# Reading a minibinder interface on a DUF4268 domain

## The target and its site

The target is a DUF4268 domain-containing protein from Acidimicrobiia, and the sequence shown may be only one domain of it. Structures and outcomes alike in this document are computed, not measured in a laboratory.

Target sequence: MAKPAGPSAFEGAVEVVRTIVPDDLGPFKAGGHRWGMKLWFGQQPVVPKFHYEAQLLGGKHVGKGVTVAIEVGFHAEHADDGENERLLAGLVAAEKKWRKALGPDAVAGPFLGRASWRRLSETWIDPDLGQPELGFEVAARLVDYAAALEPILRALPPPDRV

The site is built mainly from two target helices. One runs through E15, V16, T19, I20 and D23, the other through E133, F136, E137, A140, V143 and D144. Greasy side chains lie among acidic ones, so both oil and charge are on offer. Nearby loops add residues such as P22, Q131 and P132.

The binder is a 94-residue minibinder that meets this site mostly with its helices 3 and 4. Each trial changes the parent sequence, meaning the best design so far.

Starting sequence: MRRWERRLRRYLRRIGLSPEDLAEVMRTPVPRYLVIAYYEYKESGDEAYAEKIGRMLRALDRVFKKYGGVIDIEPGEEQLDFAEALVRYIEDRS

In silico complex, binder last:
Amino acid sequence: MAKPAGPSAFEGAVEVVRTIVPDDLGPFKAGGHRWGMKLWFGQQPVVPKFHYEAQLLGGKHVGKGVTVAIEVGFHAEHADDGENERLLAGLVAAEKKWRKALGPDAVAGPFLGRASWRRLSETWIDPDLGQPELGFEVAARLVDYAAALEPILRALPPPDRV
Amino acid sequence: MRRWERRLRRYLRRIGLSPEDLAEVMRTPVPRYLVIAYYEYKESGDEAYAEKIGRMLRALDRVFKKYGGVIDIEPGEEQLDFAEALVRYIEDRS
């Protein structure tokens, strides 16, 4: 009885994110589409290069025998590789904090298919795309990443979040 | 007053929420996911759904905190008892 993971799952996740993001993280925006969603802090209307994302991935980006996956976490997508590395190094230096908050499945490293991008995220292998609570699960986990990582990121020298 | 209403009022006092604040929280999109997970657990007995209920209550705690409340309810039987009271609240108003 699986429902497809179409627009309603990630659009529903956006609505849950808007409900559950802690007030003390300050203003944020979130937006979604058929294949994913993004969450970012601040008031800028254009998604900055450093943001939170949940997205569907095809099997070629994940591994042999995998049909589909969902990736959930933080992305550093700046055009300057050095900015991505600087931000990730700051997160890695604080690994004890976010590992305690996020658990064993969070991975800090290069992004799939884009060697210059960096991520701190997890990948759900062959998830049940039809489950009615998929949007809730995506949103709850994305907010876990935001709550764990934003205080660390804000303590670093300010990155360019464009 | 019904037994589940009495239980819910006791939980609300522990949590620090007024009935009016609860009504606001219950208008958000999160509670319907709790109803789904609750009935899946009741029908199956699968502990994976009890774990989902726990995660949903943790998300609700984020909302309760916006109203000055904190869910301080033990995982396990007490947590499931609280979830049941919330589900009956939701059903009574639908």

## Where helix 3 begins and helix 4 ends

What happens if P29->S and K66->L are made together? In the parent sequence, P29 at the start of helix 3 rests against the target's E15. K66, on helix 4, forms a salt bridge with D23 and hydrogen-bonds to the backbone of T19 and V21. The double mutant is much less likely to bind, by the model, and the parent sequence stays. No reliable docked arrangement emerges, so there are no new contacts to read. Leucine cannot replace lysine's charge, which probably matters, though P29->S may share the blame.

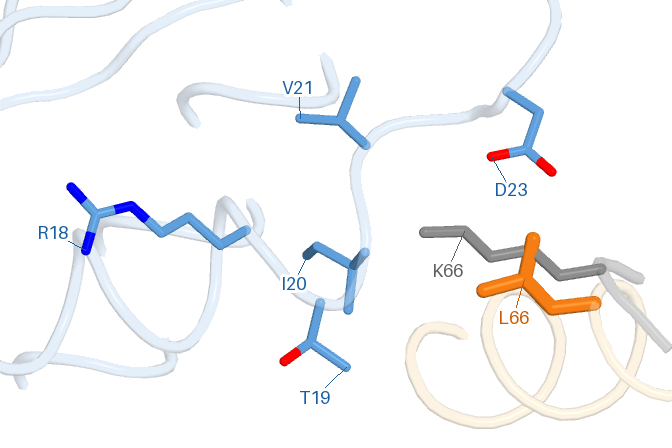
Close-up of K66->L, with the old side chain in gray, the new one in orange and the target's R18, T19, I20, V21 and D23 in blue. Throughout, dashed lines are the polar contacts of just the one model drawn; only those that persist from model to model count as bonds in the text.

Can polar but uncharged side chains serve at Y33->Q, R58->N and K66->N? Y33 lies against the target's V16, E133 and F136, R58 only grazes D144, and K66 holds D23 as before. This trio is expected to reduce affinity severely, and it is dropped. The model again finds no dependable placement. The mutations remove an aromatic ring and two positive charges, a likely but unseparated set of causes.

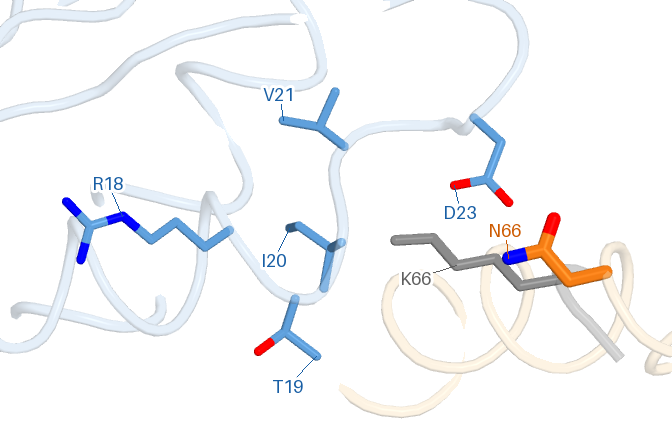
Close-up of K66->N, laid onto the earlier design's pose, with the target's R18, T19, I20, V21 and D23.

Would a ring with some polarity do at 66, in T28->N with K66->H? T28, in the loop before helix 3, touches the target's T19. By the model, the pair is less likely to bind, and the parent sequence is kept. N28 still touches T19, and H66 hydrogen-bonds to D23, but the salt bridge and the bonds to the target's backbone are gone. Binder residues V30, R62 and V63 each lose a contact too. Histidine is shorter than lysine and often neutral, which may explain part of the loss.

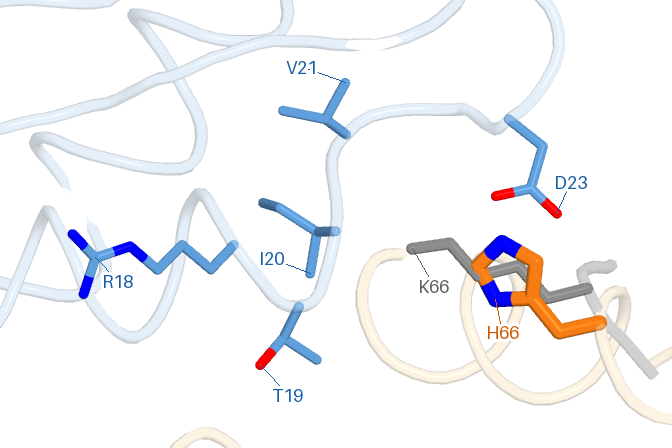
Close-up of K66->H, with the target's R18, T19, I20, V21 and D23.

## Around the edge and through the center

Does a residue away from the target matter, as in E43->R? E43 sits on helix 3 and has no lasting contact with the target. The mutant is more likely to bind, by the model, and R43 is carried forward. The new arginine makes no lasting contact either, so the contacts do not explain the gain. Swapping a negative charge for a positive one may suit an acidic site from a distance, but that is only a guess.

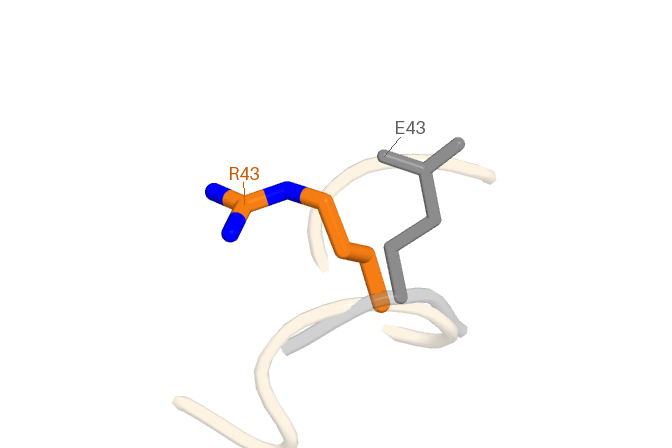
Close-up of E43->R, where no target residue is close enough to be drawn.

What do R55->A and M56->F do in the middle of helix 4? R55 forms a salt bridge with the target's E137, while M56 lies against E133 and F136. Affinity is expected to fall sharply, and neither mutation is kept. No trustworthy pose remains to show where F56 would go. Alanine gives up the charge that faced E137, a plausible cause, but the trial cannot clear M56->F.

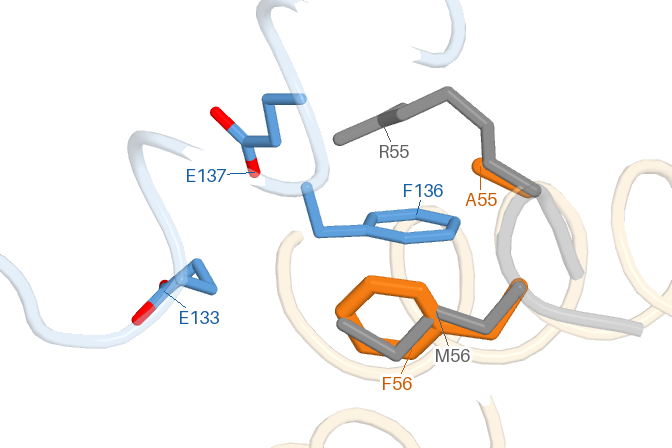
Close-up of R55->A and M56->F, with the target's E133, F136 and E137.

How do P29->V and R62->G fare together? P29 now touches the target's E15 and T19. R62, on helix 4, covers I20 and V143 and forms a salt bridge with D144. This version is less likely to bind, by the model, so the parent sequence remains. V29 touches E15 and V16, and the binder's Y49 gains a contact with E133, but G62 reaches nothing. Glycine has no side chain to replace arginine's contacts, which probably costs more than Y49 returns.

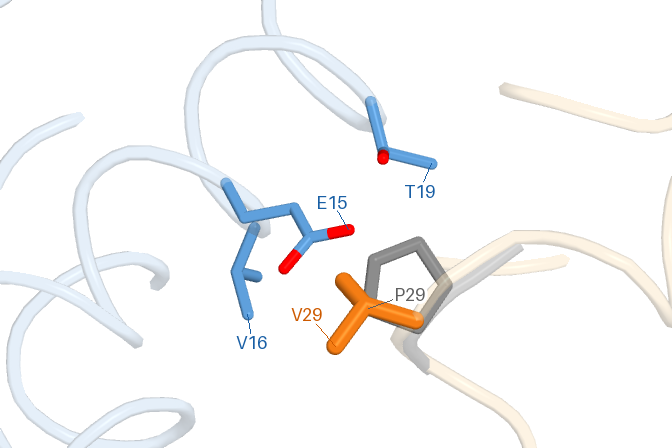
Close-up of P29->V, with the target's E15, V16 and T19.

## The face of helix 3 and its partners on helix 4

Is there room for a slightly larger greasy residue in V30->I, made with E51->K? V30 rests on the target's T19, while E51, on helix 4, has no lasting contact. The pair is expected to enhance affinity, and both mutations move into the parent sequence. I30 makes light contact with V16, T19, I20 and F136, while K51 still touches nothing steadily. Isoleucine's extra bulk may help on this greasy patch, but the trial does not separate it from the charge change at 51.

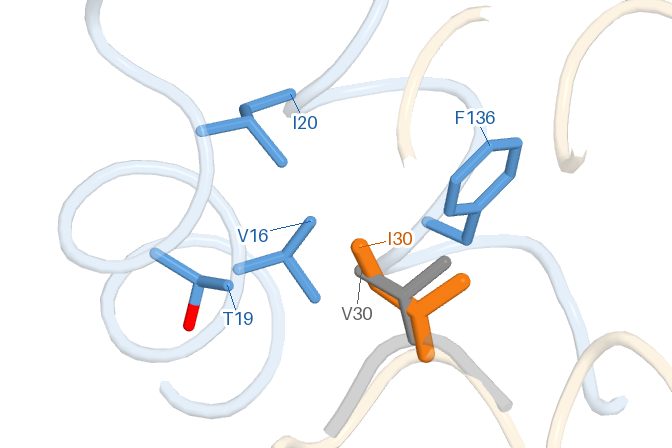
Close-up of V30->I, with the target's V16, T19, I20 and F136.

Could a large ring replace a small side chain in A59->F, alongside R32->K? A59, on helix 4, sits against the target's I20 and F136, and R32 has no lasting contact. By the model, this design is far less likely to bind, and it is set aside. F59 does touch I20, F136 and A140. However, the binder's R62 loses its salt bridge with D144 and its contacts with I20 and V143, keeping only a new hydrogen bond to the backbone of I20. The larger ring probably crowds its surroundings.

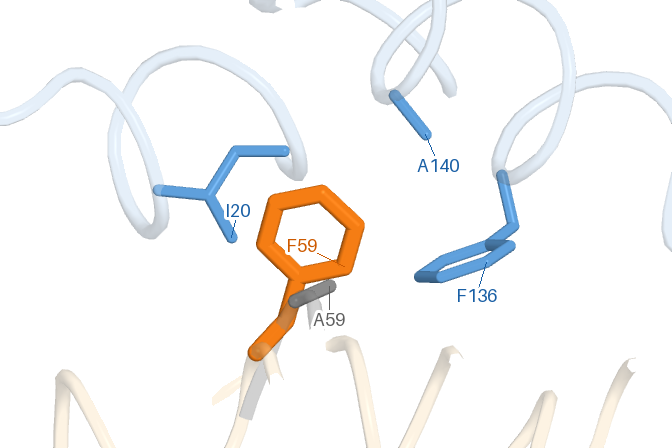
Close-up of A59->F, with the target's I20, F136 and A140.

What does a tyrosine add where alanine touches nothing, in A37->Y alone? A37 is on helix 3, facing the second target helix without a steady contact. The mutation is expected to reduce affinity, so A37 stays for now. Yet Y37 lies against E133 and F136 and hydrogen-bonds to E137, while the binder's K52 loses its contact with E133. New contacts do not guarantee a better prediction, and these do not explain the result.

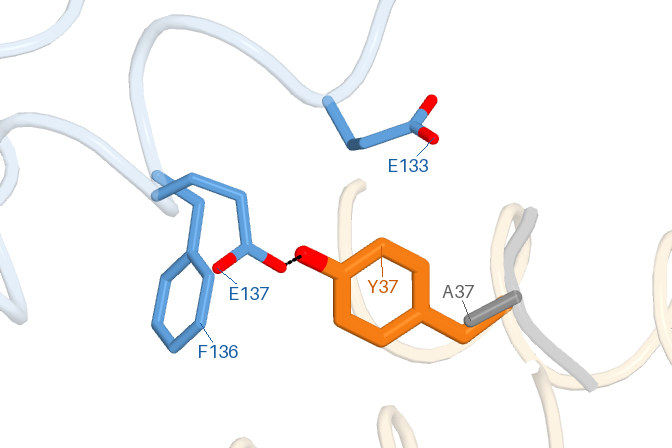
Close-up of A37->Y, with the target's E133, F136 and E137.

What if the greasy and charged roles are disturbed together, by Y33->S and R62->I? Y33 covers the target's V16, E133 and F136; R62 touches I20 and V143 and pairs with D144. Predicted binding drops heavily, and the parent sequence is unchanged. The model settles on no clear pose. Serine loses the ring and isoleucine loses the charge, so either could be responsible.

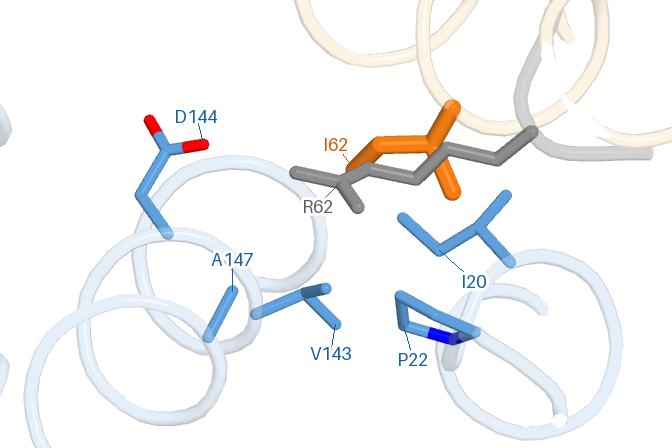
Close-up of R62->I, with the target's I20, P22, V143, D144 and A147.

Does A37->Y behave differently when M56->F comes with it? A37 still has no steady contact, and M56 rests on the target's F136. This pair is more likely to bind, by the model, and both mutations are carried forward. Y37 again meets E133, F136 and E137, and F56 keeps the contact with F136. I30 gains firmer contacts with V16, T19 and I20, although P29 and K52 lose some of theirs. Since A37->Y alone lowered the prediction in the same parent sequence, its value seems to depend on its partner, perhaps through a better fit between the two rings.

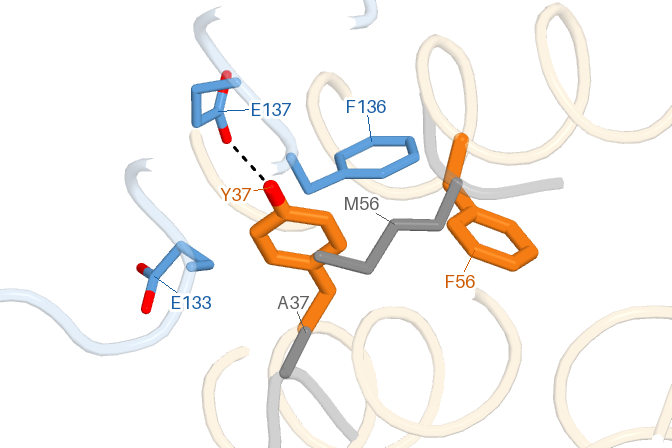
Close-up of A37->Y and M56->F, with the target's E133, F136 and E137.

## Tyrosine 33 beside E133 and F136

Can an acid stand in for the ring, in Y33->E with A85->V? Y33 now lies against the target's E133 and F136, while A85, on helix 5, touches nothing steadily. Affinity is expected to be greatly reduced, and the parent sequence holds. E33 still touches E133 and F136, and R55 gains A140, but I36 loses P132. Placing a negative charge beside the target's E133 is a likely penalty.

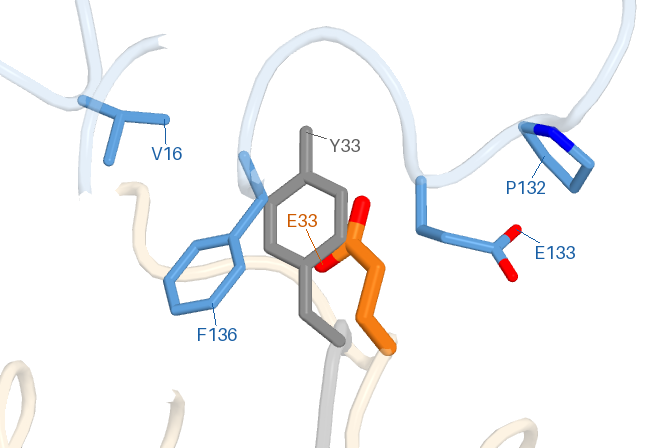
Close-up of Y33->E, with the target's V16, P132, E133 and F136.

Does the same acid fare any differently beside T28->N and E47->R? T28 touches the target's T19, Y33 covers E133 and F136, and the loop residue E47 has no lasting contact. The triple mutant is much less likely to bind, by the model, and is not kept. This time no pose can be trusted. The clash of like charges at 33 remains a reasonable suspect, though the other two changes are not cleared.

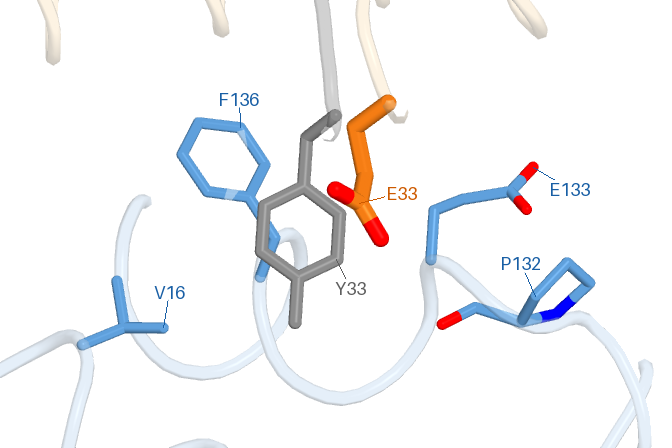
Close-up of Y33->E, with the target's V16, P132, E133 and F136.

## The charged row on helix 4

Is any positive charge enough in R55->K, when V63->F is also present? R55 pairs with the target's E137, and V63 rests on T19 and I20. Predicted affinity falls a long way, so both original residues stay. With no dependable pose, the contacts cannot say why. Lysine keeps the charge, so charge loss is not the answer here; the bulk of F63 may be.

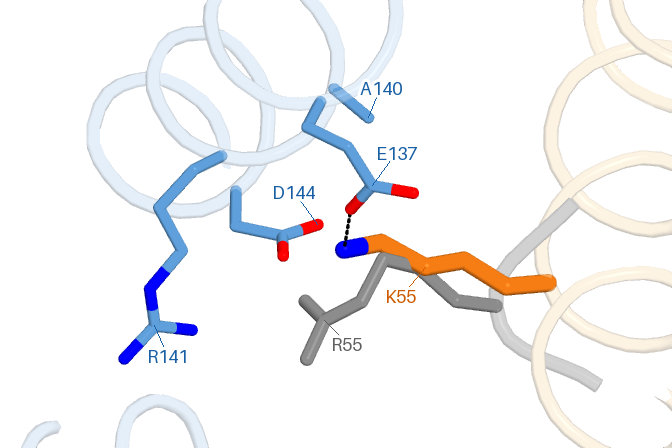
Close-up of R55->K, with the target's E137, A140, R141 and D144.

What remains if three charges go at once, through K52->Y, R58->V and K66->L? K52 pairs with the target's E137, R58 with D144 and K66 with D23, where it also bonds to the backbone of T19 and V21. The model makes this design far less likely to bind, and it is discarded. No clear placement survives. Losing three positive charges opposite three acids is the probable reason, with no way to divide it among them.

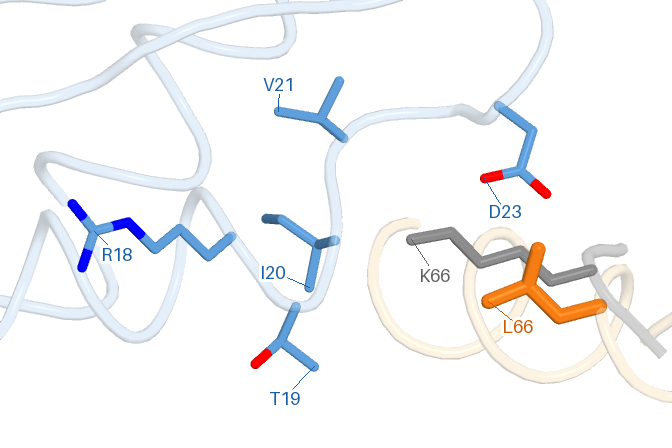
Close-up of K66->L, with the target's R18, T19, I20, V21 and D23.

Is the tyrosine at 37 still needed, if Y37->A is made with A48->E? Y37 touches the target's E133 and F136 and hydrogen-bonds to E137, while A48, in a loop, has no steady contact. The reversal is expected to cut affinity strongly, and Y37 stays. A37 reaches nothing. K52 recovers contacts with Q131 and E133 but gives up its salt bridge with E137. The lost ring is a likely cause, although the added acid at 48 could contribute.

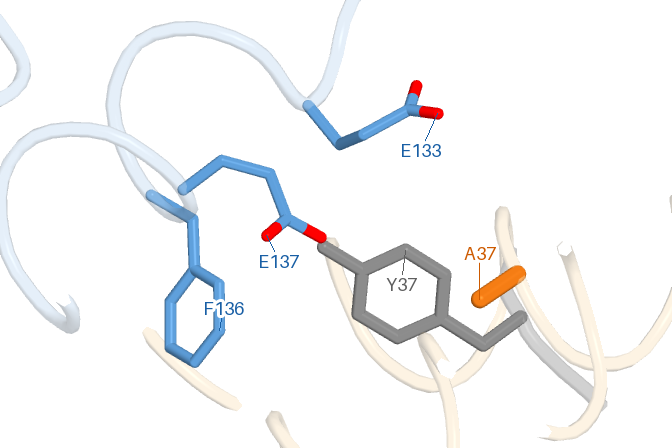
Close-up of Y37->A, with the target's E133, F136 and E137.

## The loop at 28 and the helix that follows

What do T28->N, L57->K and G69->A do as a set? T28 touches the target's T19; L57, on helix 4, and G69, in a loop, have no lasting contact. The set is more likely to bind, by the model, and all three mutations join the parent sequence. N28 only brushes T19, and K57 and A69 still touch nothing steadily. I30 gains E15 and F136 but loses I20, P31 gains T19, and Y33 and I36 each lose a contact. These mixed shifts do not clearly explain the gain.

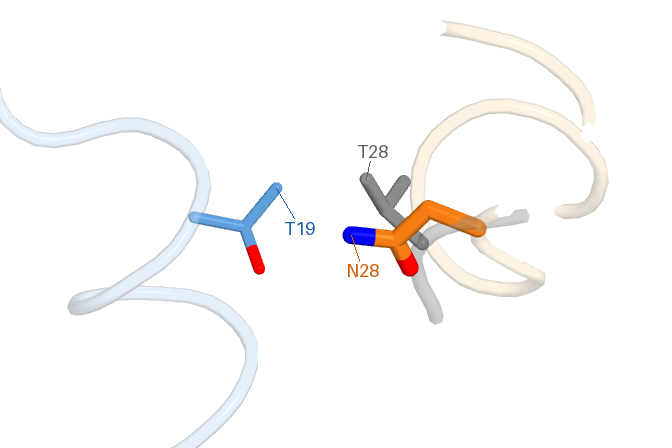
Close-up of T28->N, with the target's T19.

Can I30->M, Y37->V and K66->P be tolerated together? I30 lies against the target's E15, V16, T19 and F136, and Y37 against A2, E133 and F136. K66 touches I20 and D23, pairs with D23 and bonds to the backbone of T19 and V21. Affinity is expected to drop steeply, and the parent sequence stands. The model offers no firm pose. Proline cannot supply lysine's charge, a probable cause, but the other two changes may add to it.

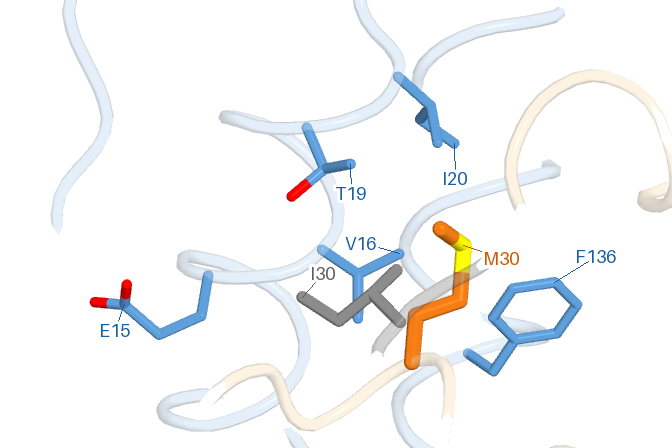
Close-up of I30->M, with the target's E15, V16, T19, I20 and F136.

## The finished design

The best design overall is therefore the one carrying E43->R, V30->I, E51->K, A37->Y, M56->F, T28->N, L57->K and G69->A. By the model, it is far more likely to bind than the starting design, and its predicted interface is confident.

Final sequence: MRRWERRLRRYLRRIGLSPEDLAEVMRNPIPRYLVIYYYEYKRSGDEAYAKKIGRFKRALDRVFKKYGAVIDIEPGEEQLDFAEALVRYIEDRS

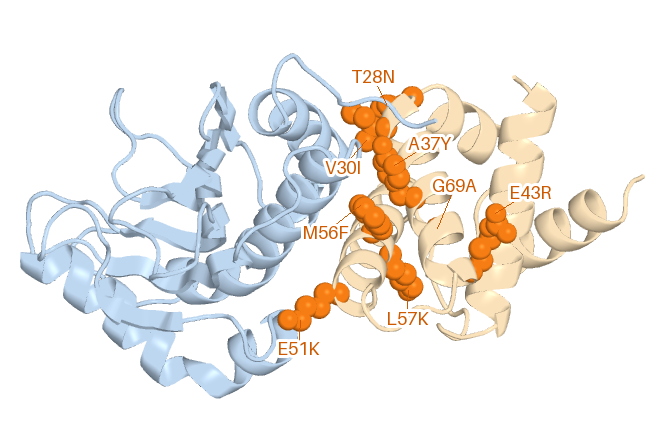
The whole final complex, with the target in pale blue, the binder in pale orange and the side chains that differ from the start as orange spheres.

## What this target wants from a binder

The predictions favor a greasy and aromatic face on helix 3. Position 30 does best with isoleucine, against the target's E15, V16, T19 and F136. Position 33 keeps its tyrosine: glutamine, serine and glutamate all accompany large losses. Tyrosine at 37 is favored with phenylalanine at 56, but not with methionine there.

Helix 4 is favored as a positive row facing acids. In the final model, K52 pairs with E133 and E137, R55 with E122 and E137, R58 and R62 with D144, and K66 with D23. Leucine, asparagine, histidine and proline all fail to replace K66, always alongside other mutations. K51 also pairs with D105 in the final model, and the gains that include new positive charges at 43, 51 and 57 hint that extra charge helps, though only E43->R was tried alone.

The predictions advise against acid at 33, and against giving up the positive side chains at 62 and 66. They also suggest caution with large rings at 59 and 63, where small residues sit against I20. Most of these warnings come from combined mutations, so they mark where to be careful, not which single change does the harm.